Q: What are the starting sequences, and how does the binder sit?

A: The target is a PspA/IM30 family protein from a Xanthomonadales bacterium: MAWWNDILHLLREEAAHHGGQLAGTEQLRQAQRVLERTTRELDDARARAEAARRRMRRAQQDLEALAAGSQGQPSYAERLTDLARALTHESELVATFDAHIERLSAVHDRLDAQLRQLQRDLDMVDTAVGAAATSRAADEHERERRPAPKRSGKTGFRQQRTQAVMDTLEDLPKRRKRDDAQ

The starting minibinder is: VRRLDEDEDERRERFRRLLQKLKRDAKANIKSRGGGDSDEEIEEVDEVFAALARHVGYFILILP

Co-folded model of the target and the binder:
């Protein structure tokens, strides 16, 4: 639980710093691979438990058929004993697989819910970062369209001044957003 | 819901009765054969059915 919150916090900080490059980070991909592996293991355990249940049903049917048949067969006691041992064995296997399925199901459901929440949070961050980048690009376009006063002989100085102003403006909205988010 | 619980108890009791019948029939089968190992075979039947009886509760939960 706690390490998940740390990963989410780190991803949010990196997205804010790098402008949305963090979609599909290695940590998210690793967590998705773990979920997929856990799902396959759960499906396999369920299939094995069902196979054991089918063998138990067959053994019970054989037991009931033997009980309905002739008790005078020379091998009656041996056949009955073998079926009873098989039922005991399969019952122990099913108990083992059911316990494993219960444990795996709890882990799978928790991990799946956490990954779905993480994806939603990352989508919200990507949207916010994209909106900020669009606003910054629009502001830069507006300034380029609006001609500066006739100072074209100072082109290098003007470019430095313009960039400094844009950097200052980009910093101011981020601080105000954080205060407003409270 | 209460009906399902009663059905499970009835199935459990039916299965217990089946096991007791089969245990008796196995012992009778061994005795009617008259082998020299009758006491060992009867003891094995008792052991096997004691082991299975410990799983009756779980066995009933597995069967539909």
């Amino acid at each position: 639980m706690a390490w998940w919150n740390d990963i989410l916090h780190l991803l949010r900080e990196e997205a804010a710093h790098h402008g949305g490059q963090l979609a599909g980070t290695e940590q998210l991909r690793q967590a998705q691979r773990v979920l997929e592996r856990t799902t396959r293991e759960l499906d396999d355990a369920r299939a094995r438990a069902e196979a054991a249940r089918r063998r138990m049903r067959r053994a019970q049917q054989d037991l009931e058929a033997l009980a309905a048949g002739s008790q005078g067969q020379p091998s009656y006691a041996e056949r009955l004993t073998d079926l009873a041992r098989a039922l005991t064995h399969e019952s122990e296997l099913v108990a083992t697989f059911d316990a494993h399925i219960e444990r795996l199901s709890a882990v799978h459901d928790r991990l799946d819910a956490q990954l779905r929440q993480l994806q939603r949070d990352l989508d919200m961050v990507d949207t916010a970062v994209g909106a900020a980048a669009t606003s910054r690009a629009a502001d830069e376009h507006e300034r380029e369209r609006r001609p500066a006063p006739k100072r074209s002989g100072k082109t290098g100085f003007r470019q430095q001044r313009t960039q400094a102003v844009m950097d200052t403006l980009e910093d101011l909205p981020k601080r105000r957003k954080r205060d407003d988010a409270q | 819901v209460r009906r399902l619980d009663e059905d499970e108890d009835e199935r459990r009791e039916r299965f217990r009765r089946l096991l007791q019948k089969l245990k008796r029939d196995a012992k009778a089968n061994i005795k009617s054969r008259g082998g020299g190992d009758s006491d060992e075979e009867i003891e094995e039947v008792d052991e096997v059915f004691a082991a299975l009886a410990r799983h009756v509760g779980y066995f009933i939960l597995i069967l539909p």

Every structure here is computed, so read each effect on binding as a prediction. Two binder helices lie against two target helices and the loop joining them. Binder helix 1 meets the target around loop residues Q71 to P74, while helix 2 runs along target T81 to A95. All mutations are in the binder.

Q: What does the first round, L18F/H55Q, do?

A: The modelled interaction gets stronger, and this becomes the working design. In helix 1, L18 only grazed target E64 and A67; the larger phenylalanine rests on both and on target L63. In helix 2, Q55 keeps histidine's hydrogen bond to target S91 and packs against T88 instead of E92. Fuller packing may explain the gain, but neither mutation can be credited alone.

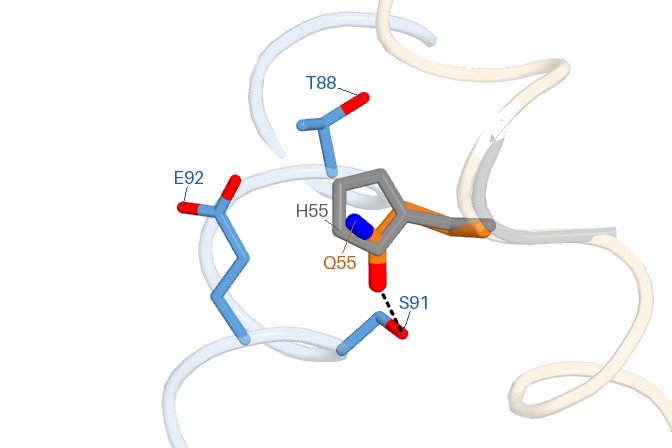
H55Q beside target T88, S91 and E92, with the old side chain gray, the new one orange and target residues blue. In every panel, a dashed line is a polar contact in that particular model; some don't hold up in repeat predictions, and the text doesn't count them.

Q: What about Y58->R, in helix 2?

A: The modelled interaction stays about level, so the working design keeps tyrosine. Y58 packs on target S91, V94 and A95 and hydrogen-bonds to D98 and the backbone of V94 and A95. Arginine retains the S91 and A95 packing and hydrogen-bonds to S91 instead, apparently an even trade.

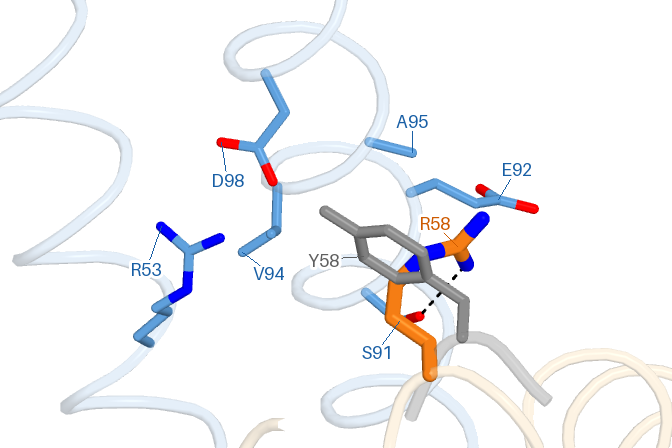
Y58R with target S91, V94, A95 and D98.

Q: And N29->Q/F59->I?

A: There is little change in the modelled interaction, and neither is kept. N29, in helix 1, hydrogen-bonds to the backbone of target Q71, Q73 and A77; the longer glutamine amide exchanges Q71 for Y76. In helix 2, isoleucine preserves phenylalanine's packing on target M56 and L87 and adds S91. Both retain the original chemistry, which may explain the tolerance.

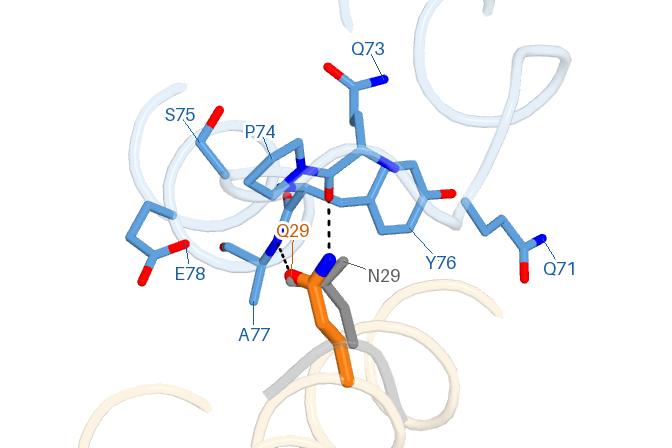
N29Q among target Q71, Q73, Y76 and A77.

Q: How does A26->S/F59->W fare?

A: The modelled interaction gets much weaker, and the pair is dropped. No reliable pose emerges, so only the old contacts can guide us. A26, in helix 1, sits against target A77, where a hydroxyl might lack a partner. Tryptophan might crowd the space by target M56 and L87 that takes phenylalanine or isoleucine. Either could be responsible.

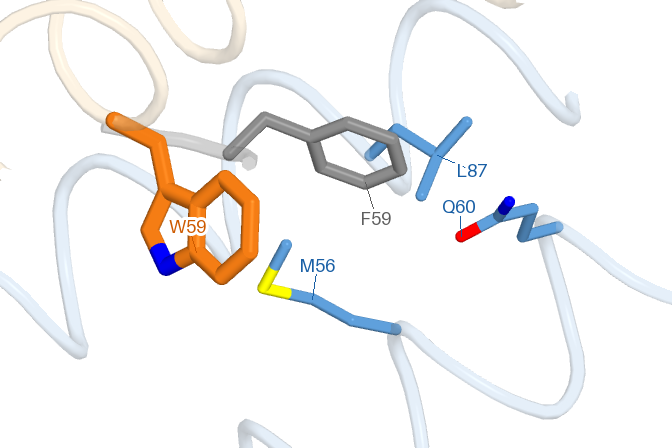
F59W overlaid on the working design's pose, near target M56, Q60 and L87.

Q: What happens with V48->A?

A: The modelled interaction holds roughly steady, and valine stays. From helix 2 it packs against target T81, A84 and R85, which alanine only brushes. Binder E44 also loses its salt bridge to target R85. Neither that packing nor the bridge seems essential here.

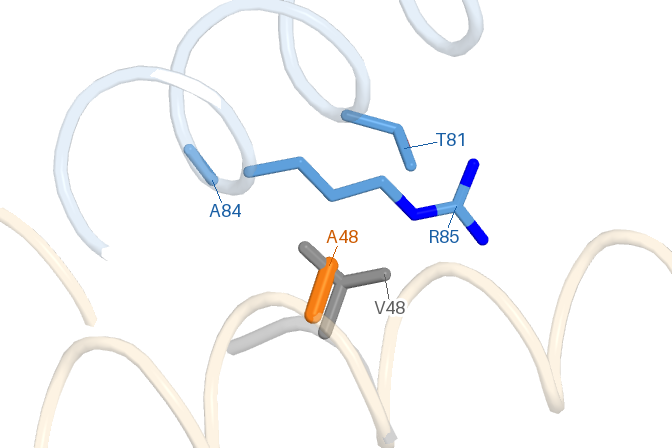
V48A facing target T81, A84 and R85.

Q: What comes of K21->W/D25->P/N29->F/I62->W?

A: Together they make the modelled interaction far weaker and are discarded. The binder cannot be placed with confidence. Proline at 25, where aspartate touched target Q71, could disrupt helix 1, and phenylalanine cannot make N29's side-chain hydrogen bonds. Tryptophans replace K21, which skimmed target A67, and I62, which nestled against target R53, M56 and V94. The blame cannot be divided.

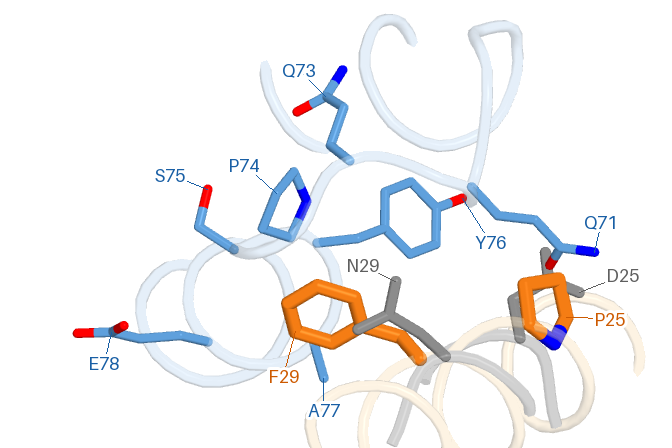
N29F and D25P overlaid on the working design's pose, by target Q71 through E78.

Q: Does I30->M change anything?

A: It leaves the modelled interaction weaker, so isoleucine remains. Both side chains reach from helix 1 to target A77, and the contacts don't explain the difference. Methionine's flexibility may cost more to pin down than a compact, branched side chain.

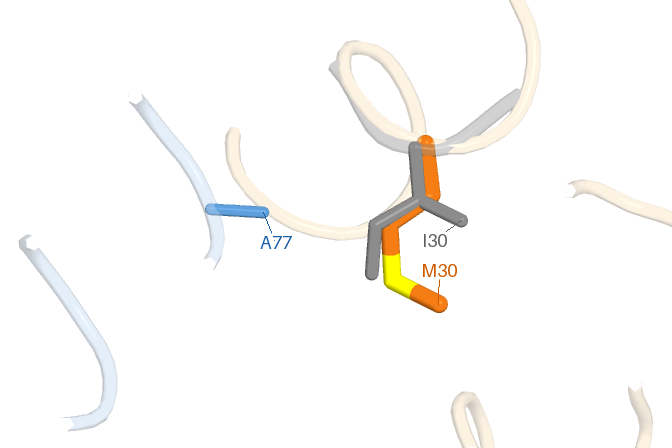
I30M next to target A77.

Q: What does D25->E do?

A: The modelled interaction is essentially unchanged, and the mutation is not kept. Glutamate still touches target Q71, and its extra carbon lets it pack against and hydrogen-bond to target Y76. Meanwhile binder L22 loses target A67 and binder I62 loses target R53, perhaps offsetting that.

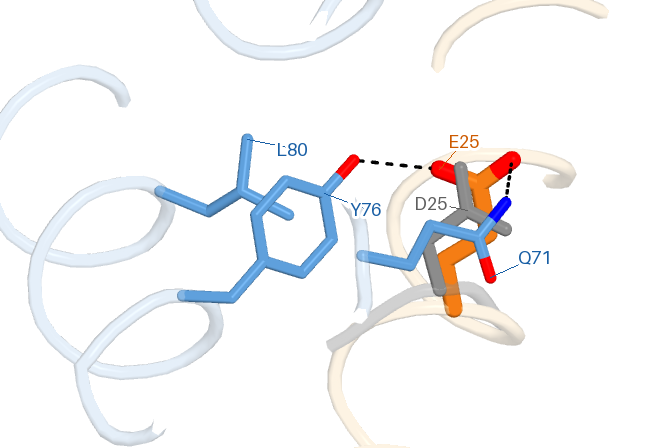
D25E with target Q71, Y76 and L80.

Q: How about Q55->L?

A: A much weaker modelled interaction results, so glutamine stays. Leucine packs on target T88, S91 and E92 but cannot hydrogen-bond to S91, as both histidine and glutamine do. This polar patch seems to need a polar partner, though binder L22 also loses contact with target L63.

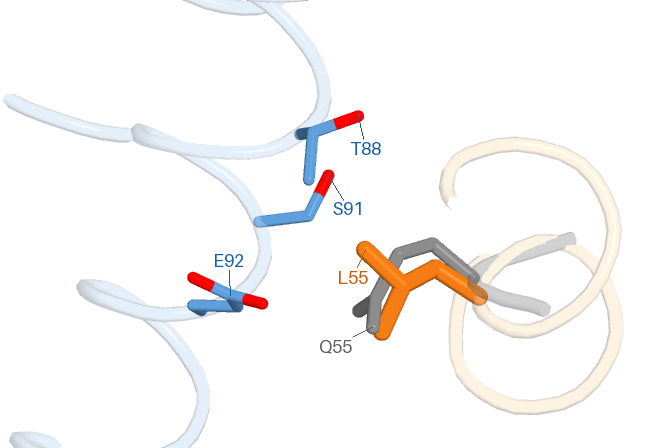
Q55L beside target T88, S91 and E92.

Q: And L22->A?

A: The modelled interaction weakens sharply, and leucine is retained. L22 extends from helix 1 onto target L63 and A67, whereas the alanine variant has no dependable pose. Shortening the side chain probably leaves a gap in this hydrophobic contact.

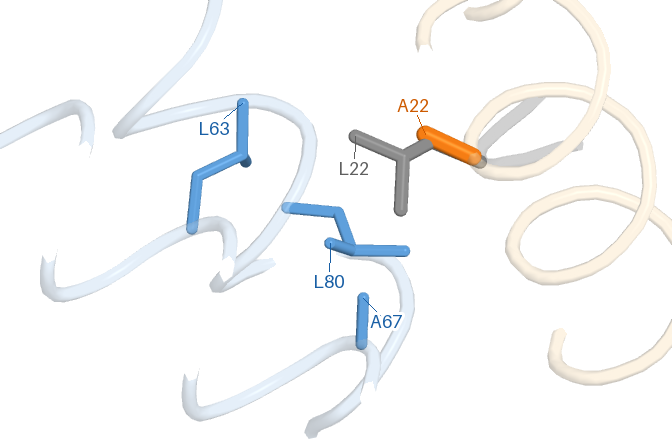
L22A overlaid on the working design's pose, near target L63, A67 and L80.

Q: What does L19->Y do?

A: With tyrosine the modelled interaction gets stronger, and it joins the working design. L19, in helix 1, had no lasting contact with the target. Y19 packs against target Q60 and hydrogen-bonds to it. A ring tipped with a hydroxyl plausibly supplies both the reach and the polarity that glutamine's amide calls for.

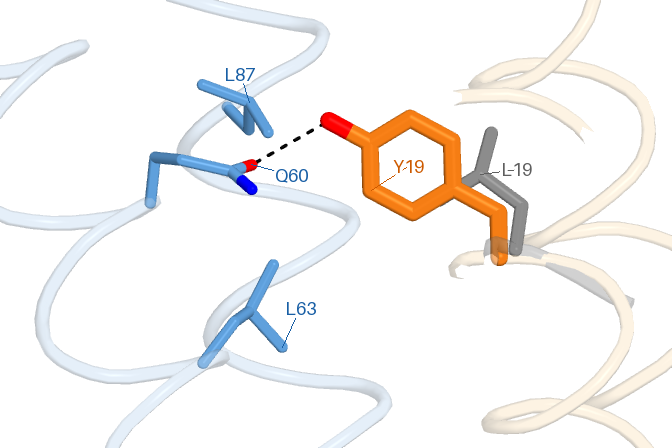
L19Y with target Q60, L63 and L87.

Q: What is the effect of R33->M/F49->Y?

A: The modelled interaction becomes far weaker, and both are dropped. R33, in helix 1, packs on target P74 and hydrogen-bonds to its backbone; methionine loses that bond and touches target G72 instead. In helix 2, either ring at 49 rests on target A84. The lost bond is the visible suspect, but tyrosine's added hydroxyl could also be costly.

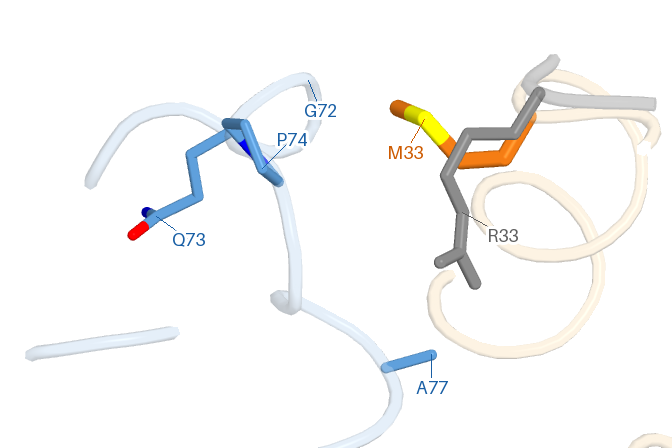
R33M by target G72, Q73, P74 and A77.

Q: What about Y19->N/K21->R/Y58->N/L63->I?

A: This set greatly weakens the modelled interaction and is not kept. No trustworthy pose remains. The short asparagines may miss what the tyrosines reached: target Q60 from position 19, and target V94, A95 and D98 from 58. Branching at binder 63, in the tail, could upset leucine's packing on target M56, R57 and Q60. K21 only grazed target Q71. No single cause is isolated.

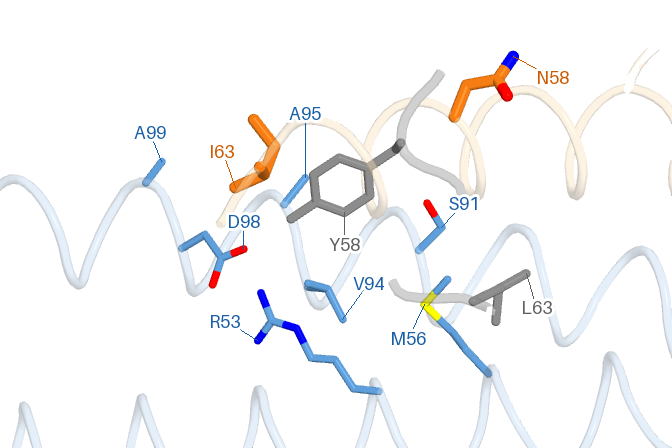
Binder L63I and Y58N overlaid on the working design's pose, with target R53, M56, V94, A95 and D98.

Q: How does D25->E/G57->P/Y58->R/F59->I turn out?

A: The modelled interaction gets stronger, and all four enter the working design. E25 keeps aspartate's hydrogen bond to target Q71 and adds one to Y76. R58 gives up tyrosine's bond to target D98 but bonds to the side chain and backbone of S91, still packing on V94 and A95. I59 keeps target L87 and loses M56. Position 57 has no stable target contact as glycine or proline, so any effect there is probably on the shape of helix 2.

Earlier, D25->E and Y58->R each made little difference alone, as did F59->I alongside N29->Q. The gain could come from proline, the combination, or the presence of Y19.

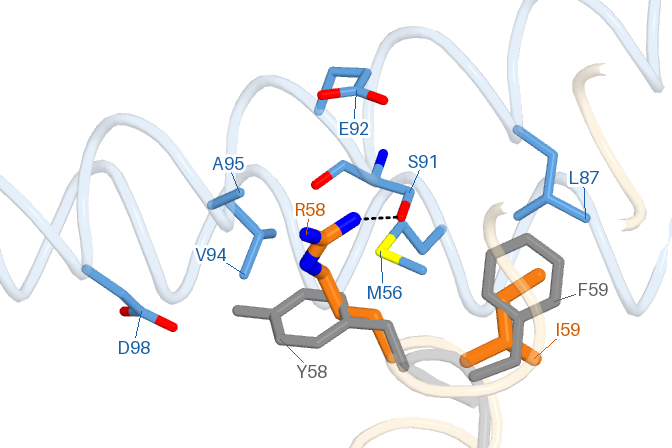
Y58R and F59I near target M56, L87, S91, V94 and A95.

Q: And Y19->W/E44->L?

A: The modelled interaction gets much weaker, so the working design stands. The variant's placement is unreliable. Y19 was hydrogen-bonding to target Q60 and packing on Q60 and L87; tryptophan is bulkier and lacks the hydroxyl. Leucine at 44, in helix 2, cannot form the salt bridge to target R85. That bridge vanished at little cost with V48->A, which casts suspicion on tryptophan without settling the matter.

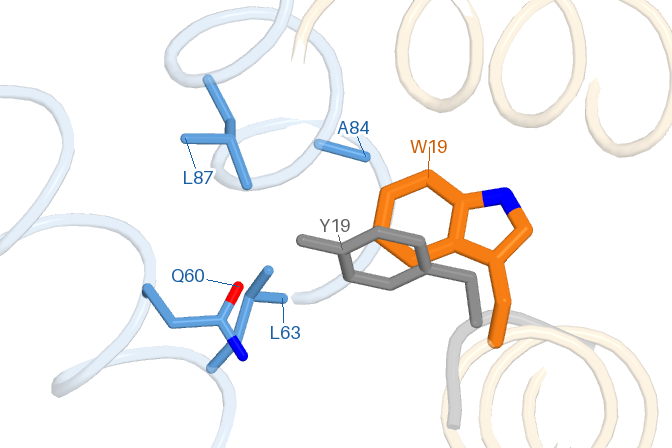
Y19W overlaid on the working design's pose, among target Q60, L63, A84 and L87.

Q: Which design comes out best overall?

A: The one carrying L18->F/L19->Y/D25->E/H55->Q/G57->P/Y58->R/F59->I. Its modelled interaction is far stronger than the starting design's, and its interface is predicted with confidence.

Its sequence is: VRRLDEDEDERRERFRRFYQKLKREAKANIKSRGGGDSDEEIEEVDEVFAALARQVPRIILILP

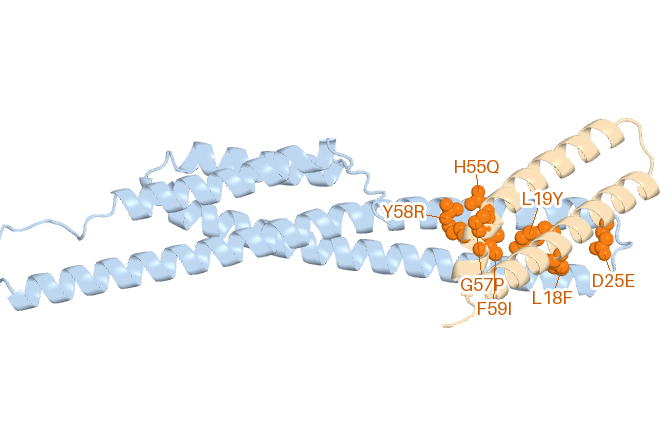
The whole final complex, with the target pale blue, the binder pale orange and side chains that differ from the start as orange spheres.

Q: What does this target want from a binder?

A: The predictions favor hydrophobic packing with well-placed hydrogen bonds. Single mutations give the clearest support: leucine at binder 22 against target L63, tyrosine at 19 reaching target Q60, isoleucine at 30 on target A77, and a hydrogen-bonding residue such as glutamine at 55 for target S91.

With less direct evidence, they favor phenylalanine at binder 18 over target L63, E64 and A67, and an acid at 25, an amide at 29 and arginine at 33 around the target's loop. Binder L52, I59, I62 and L63 supply further nonpolar packing. There is latitude at 48 for valine or alanine, and at 58 for tyrosine or arginine.

The predictions argue against shrinking binder L22, putting methionine at 30, or making 55 nonpolar. Tryptophan at 19, 21, 59 or 62, proline at 25 and removal of R33 also deserve caution, though each appears only alongside other mutations.